Student: The target is acyl carrier protein (ACP) from Micromonospora: MAEVVTRMAALLARVLEDPALAQEVTADTNLLLDLGIDSLHMITFLLAVEEEFDVEIDFESLDSIHLESVKAFCHFALDGDGR

The starting nanobody, numbered sequentially along its chain, is: QVQLVESGGALVQPGGSLRLSCAASGFTSSIIVYRWYRQAPGKEREWVAAIIVPIGRLTYEDSVKGRFTISRDDARNTVYLQMNSLKPEDTAVYYCAAVDEDNLEGFLNPEGYSHWGQGTQVTVSS

The predicted pose of the binder on its target:
Amino acid sequence: MAEVVTRMAALLARVLEDPALAQEVTADTNLLLDLGIDSLHMITFLLAVEEEFDVEIDFESLDSIHLESVKAFCHFALDGDGR
Amino acid sequence: QVQLVESGGALVQPGGSLRLSCAASGFTSSIIVYRWYRQAPGKEREWVAAIIVPIGRLTYEDSVKGRFTISRDDARNTVYLQMNSLKPEDTAVYYCAAVDEDNLEGFLNPEGYSHWGQGTQVTVSS
Repeated sequence: MAEVVTRMAALLARVLEDPALAQEVTADTNLLLDLGIDSLHMITFLLAVEEEFDVEIDFESLDSIHLESVKAFCHFALDGDGR
Repeated sequence: QVQLVESGGALVQPGGSLRLSCAASGFTSSIIVYRWYRQAPGKEREWVAAIIVPIGRLTYEDSVKGRFTISRDDARNTVYLQMNSLKPEDTAVYYCAAVDEDNLEGFLNPEGYSHWGQGTQVTVSS
């Protein structure tokens, strides 16, 4: 989890063009409320996550509950087996 | 103001084809997602297909994969739904929905926060 969150923070810092986010983002960061992300940045971030982790994200099933923390997002995007 | 106008609905026989159009106007920022939905009599509206414009990703509901194709005319702010091998269960009012780049809520909750058209009737009758 800690290594994954570090990689997510780096992706967010790059996508949002804010290098400070690499150090500021934690497992508890709310992607909707704590970050000023618009729909274009969200699409760009989702694509970056797919590329970084070699996963396929179902954009149509993404909901606000998956964005309430980086931890929740990681489970949504990366948890293919439920465990 | 913001307007989406669907067209191309018709009565067709099973196995037939139709092409639906959705013309968008009045948006003040770039449209980043178009979605097609449909609603059959007595049923809830269901998602059919989407195009995510910035990355060119096309997605389809399982029952239409291989039969329906979504496409876009960049020059005219128009999306299409090519519907082939039509079946009676495809009978529905088809709706276009769009989300522009400033509307994260519309991306995440398209039914509640998208701009919608008035719909076009497709009837597939044996």

All structures and binding effects discussed here are computed, not measured.

What does R57N do? Binder R57, in CDR2, forms a salt bridge with target E50 and rests against target F59.

Tutor: It is predicted to diminish binding sharply, and no reliable pose emerges. Asparagine is shorter and uncharged, so it probably cannot replace either interaction. The starting design remains the current lead.

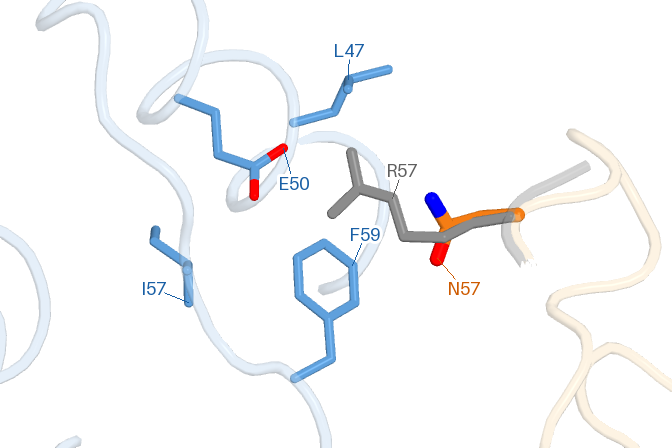
R57N overlaid on the earlier pose near target E50 and F59, with the old side chain gray, the new one orange and target residues blue. Here and below, any dashes link polar atoms that lie close in one sampled model; only those that persist from model to model count as bonds in the text.

Student: How about T59R? Binder T59, also in CDR2, only grazes target E60.

Tutor: Predicted affinity is lower, so threonine stays. An arginine near a glutamate might suggest a salt bridge, but the variant's placement is too uncertain for contacts to explain the result.

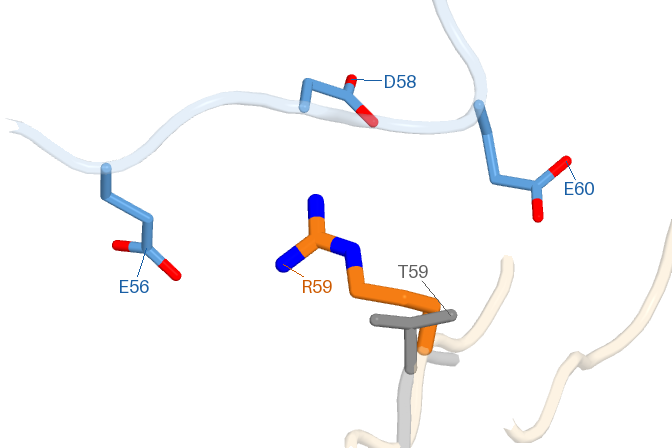
T59R beside target E56, D58 and E60.

Student: And P54V, where the CDR2 proline lies against target L40?

Tutor: Predicted affinity is essentially unchanged, and the substitution is not adopted. Valine touches target I43 as well as L40, so an extra hydrophobic contact need not bring a gain.

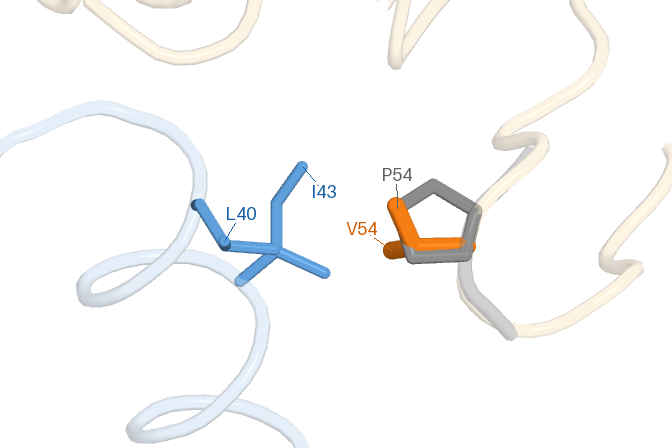
P54V with target L40 and I43.

Student: In CDR3, binder E101 hydrogen-bonds through its backbone to target S39. What happens with E101W?

Tutor: This variant is predicted to diminish binding and is set aside. It has no dependable pose, but the bulky ring or the lost charge may disturb the loop. A side chain can matter even where the backbone makes the bonds.

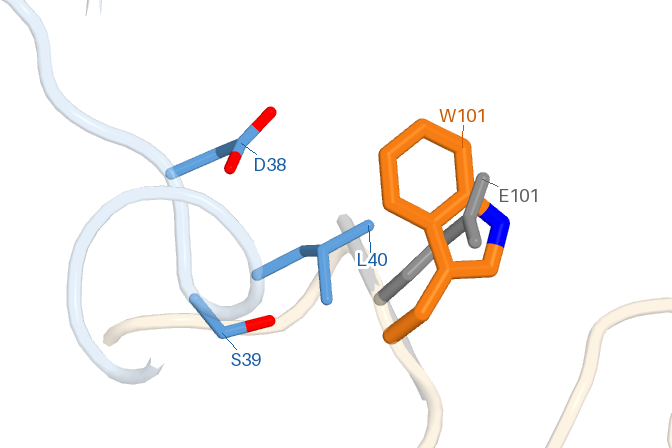
E101W near target D38, S39 and L40.

Student: What about I52D? This CDR2 isoleucine sits against target I43 and F59.

Tutor: Predicted affinity is far lower, with no convincing bound arrangement. Burying a carboxylate against those hydrophobic side chains would strip away its water without offering a polar partner, which is the likely cost. Isoleucine is kept.

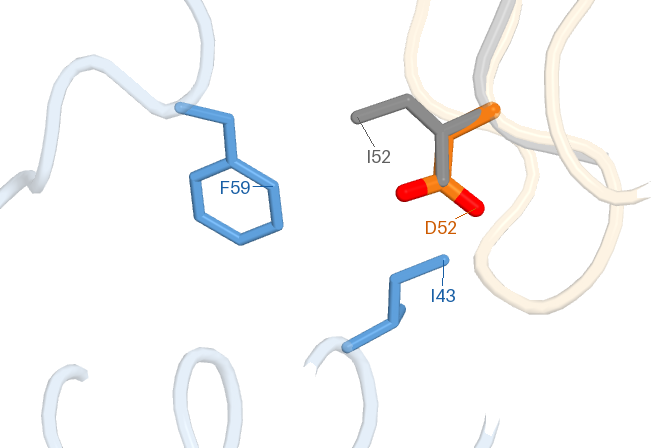
I52D superimposed on the earlier pose, with target I43 and F59.

Student: Binder I55, in the same loop, also contacts target I43 and F59. How does I55F fare?

Tutor: It is predicted to boost binding, and this variant becomes the current lead. Phenylalanine keeps target I43 and trades F59 for T44 and L47. Binder R57 also gains contact with target L47 and a hydrogen bond to the backbone of target I57, while target L40 now meets binder I32 and largely leaves binder P54. The larger ring seems to cover this mostly hydrophobic helix better and to reseat its neighbors.

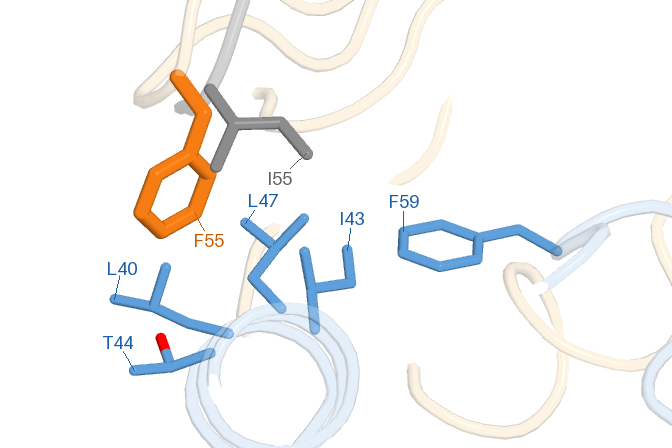
I55F among target L40, I43, T44, L47 and F59.

Student: What does L104I do? This CDR3 leucine nestles among target L32, I37, D38, S39 and M42.

Tutor: It makes no appreciable difference to predicted binding, so the current lead stands. Isoleucine loses target I37 but keeps the rest, suggesting that the site accepts either shape of this hydrophobic side chain.

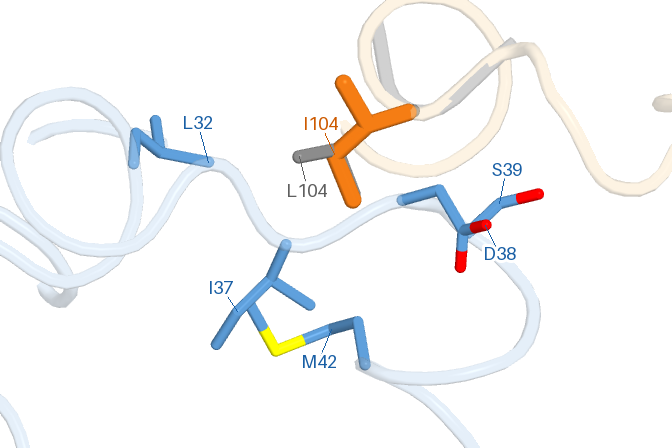
L104I with target L32, I37, D38, S39 and M42.

Student: What about P54V/D102H/L104I together? In the current lead, binder P54 just brushes target L40, binder D102 sits near the like-charged target D38, and binder L104 has the contacts we just covered.

Tutor: Predicted affinity is higher, and all three substitutions join I55F in the current lead. Binder V54 has no persistent target contact, I104 again loses target I37, and the H102 backbone hydrogen-bonds to target S39. Binder N103 gains a similar bond, and binder E101 now lies against target L40, with a hydrogen bond between their backbones.

Relief of repulsion from target D38 is a plausible reason, since the other two substitutions are each neutral alone. However, D102H is not tested by itself, and the lone P54V variant lacks I55F, so the credit belongs to the combination.

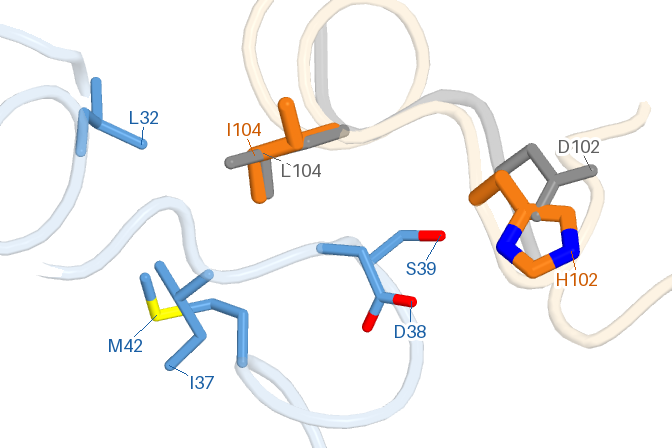
L104I and D102H near target L32, I37, D38, S39 and M42.

Student: Binder E101 now bonds through its backbone to target S39 and L40, and leans on L40. What follows from E101L?

Tutor: Predicted affinity is much lower, so glutamate stays. Leucine still touches target L40, and binder L108 picks up target S64, but the backbone hydrogen bonds at position 101 disappear. The loop probably shifts, and hydrophobic contact does not compensate.

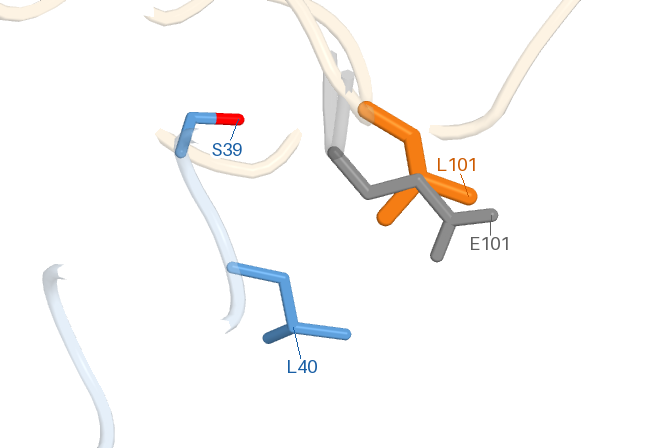
E101L beside target S39 and L40.

Student: And N103L? The backbone of this CDR3 asparagine hydrogen-bonds to target S39.

Tutor: The substitution is predicted to diminish binding greatly and is dropped. The variant cannot be placed with confidence, so I can only infer that the loop needs a small polar side chain here to hold its shape.

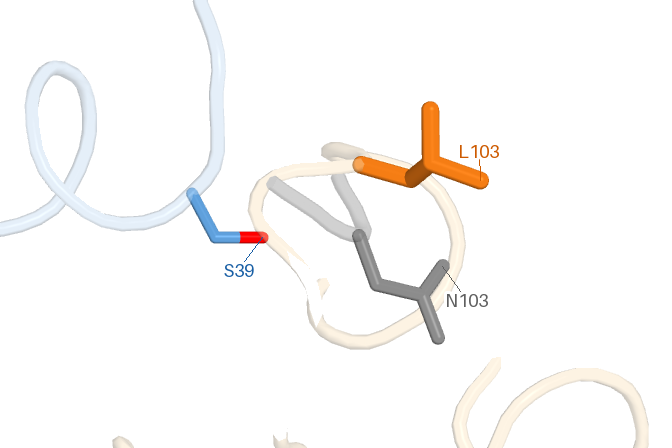
N103L with target S39.

Student: What about R57M? Binder R57 now touches target L47 and F59, pairs with target E50 and bonds to the backbone of target I57.

Tutor: Predicted affinity is far lower, with no trustworthy pose, and arginine is retained. Methionine offers length and a nonpolar surface, whereas asparagine offers polarity, yet neither suffices. The site probably needs arginine's combination of reach, positive charge and hydrogen-bond donors.

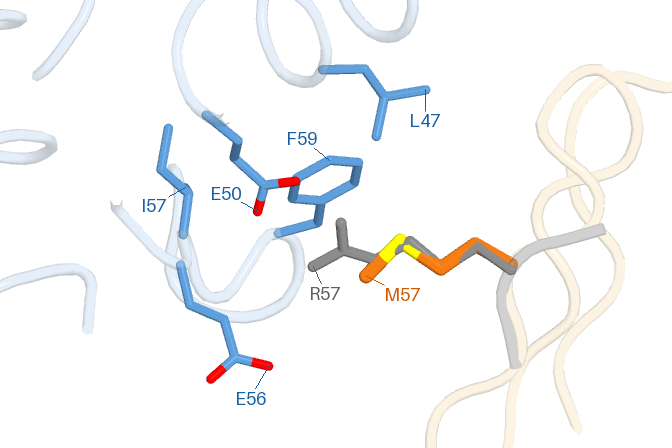
R57M overlaid on the earlier pose, with target L47, E50, E56, I57 and F59.

Student: How does N103D compare, at the binder asparagine whose backbone bonds to target S39?

Tutor: It is predicted to boost binding and is carried into the current lead. The backbone bond persists, while binder I104 loses its contact with target S39, so the contacts do not explain the gain. Aspartate is close to asparagine in size and, unlike leucine, is polar, which may support the loop's conformation.

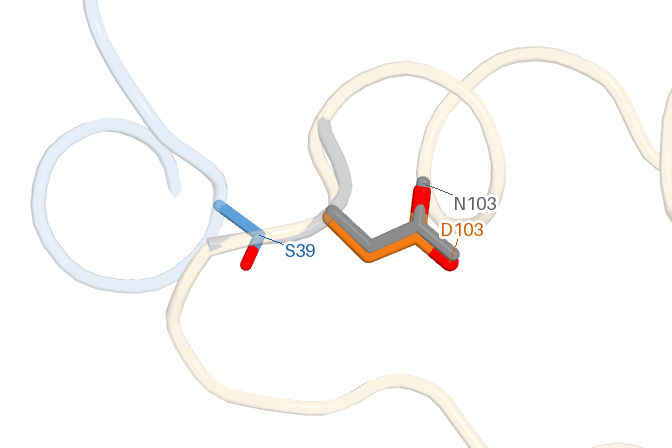
N103D with target S39.

Student: What does E101K do? In the current lead, binder E101 still touches target L40 and uses its backbone to bond with target S39 and L40.

Tutor: Reversing the charge gives lower predicted affinity, so the variant is not kept. Lysine touches target L40 and makes backbone bonds to both residues. Elsewhere, though, target S39 loses its contact with binder I32 and its bond with binder D100, and a hydrogen bond that the current lead makes between binder H102 and target D38 disappears. With tryptophan, leucine and lysine all falling short, glutamate may help organize the surrounding loop.

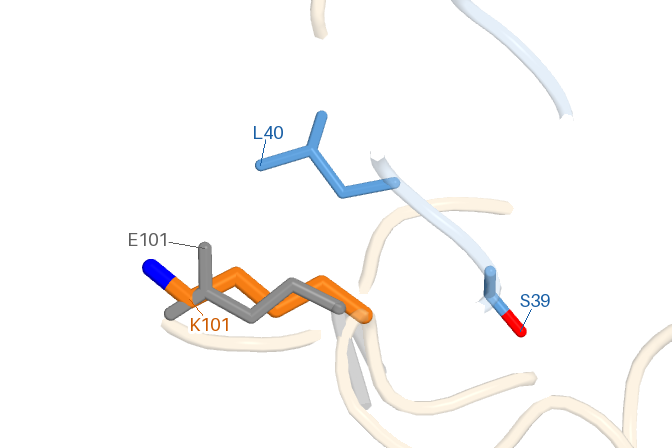
E101K near target S39 and L40.

Student: And A50V? This CDR2 alanine scarcely reaches target E60.

Tutor: Predicted binding stays about level, and alanine remains. Valine makes fuller contact with target E60 and binder F55 touches target T44 again, but the bond from binder H102 to target D38 is lost. These changes may offset each other.

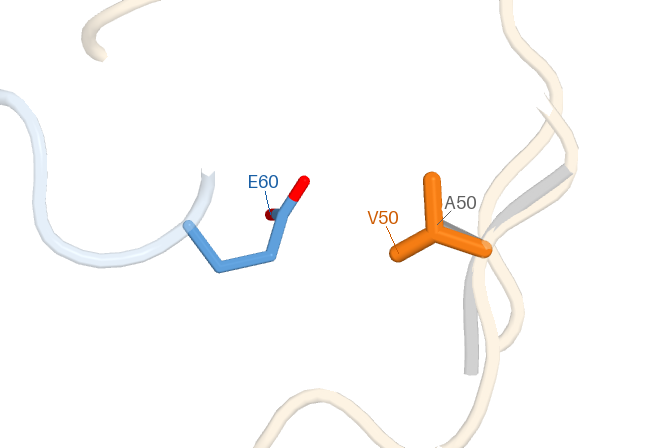
A50V beside target E60.

Student: What happens with I52L, where the binder's isoleucine meets target I43 and F59?

Tutor: Predicted affinity is much the same, leaving the current lead in place. Leucine preserves both contacts. Taken with I52D, this suggests that hydrophobic character matters more here than where the side chain branches.

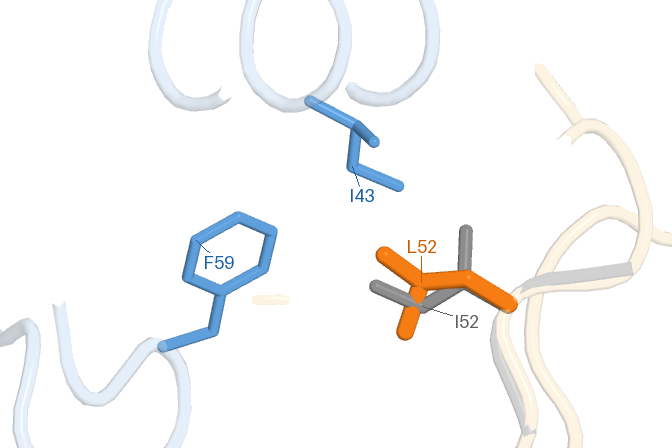
I52L with target I43 and F59.

Student: Binder F107, in CDR3, lies against target M42, I43, L46 and F59. What about F107I?

Tutor: It is predicted to diminish binding severely, so phenylalanine stays. Isoleucine touches target S39 and I43 but no longer reaches M42, L46 or F59. Binder I32 also loses target I43, and binder H102 loses its bond to target D38. New contacts from binder F55 to target T44 and from binder L108 to target D63 and S64 do not make up for this. The ring probably spans a hydrophobic patch too broad for isoleucine.

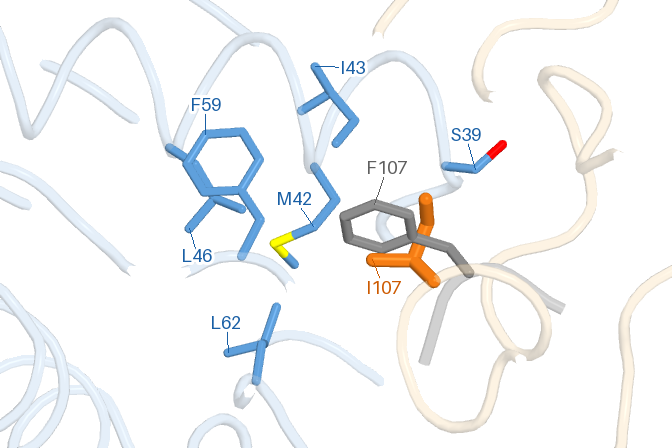
F107I among target S39, M42, I43, L46, F59 and L62.

Student: Which design comes out best overall?

Tutor: The one carrying P54V/I55F/D102H/N103D/L104I. Its predicted affinity is far higher than that of the starting design, and its interface is modelled with confidence. Its sequence is: QVQLVESGGALVQPGGSLRLSCAASGFTSSIIVYRWYRQAPGKEREWVAAIIVVFGRLTYEDSVKGRFTISRDDARNTVYLQMNSLKPEDTAVYYCAAVDEHDIEGFLNPEGYSHWGQGTQVTVSS

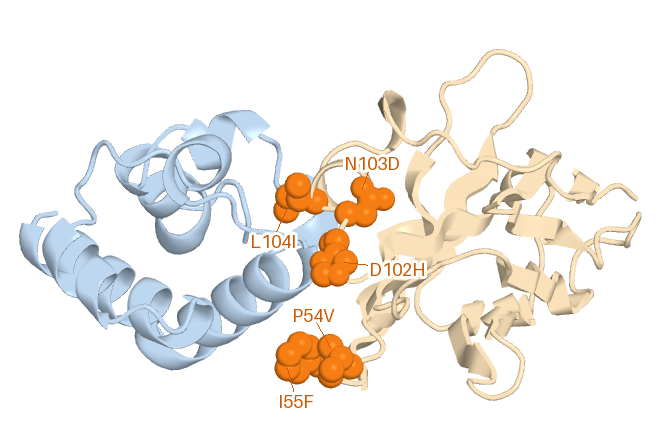
The whole final complex, with the target pale blue, the binder pale orange and side chains that differ from the start as orange spheres.

Student: So what does this target want from a binder?

Tutor: The predictions favor hydrophobic cover for the target surface around I43, L46, L47 and F59. On the binder, that means phenylalanine at 55 and 107, and isoleucine or leucine at 52. Either of those two aliphatic residues also suits position 104, against target L32 and M42. At the edge of the patch, arginine is favored at binder position 57, where it combines nonpolar contact with a salt bridge to target E50.

They also favor a CDR3 whose backbone, from 100 to 103, hydrogen-bonds around target S39 and L40. Glutamate does best at 101 and aspartate at 103, while histidine at 102, near target D38, is supported only as part of a combination. Binder I32 and L108 add hydrophobic contacts, and binder R35 and W47 engage target E60, though no variant tests these positions.

The predictions argue against aspartate at binder position 52, arginine at 59, leucine at 103, and replacing R57, E101 or F107. They also caution against judging a substitution by its added contacts alone, since valine at 50 or 54 can touch more of the target without improving predicted binding.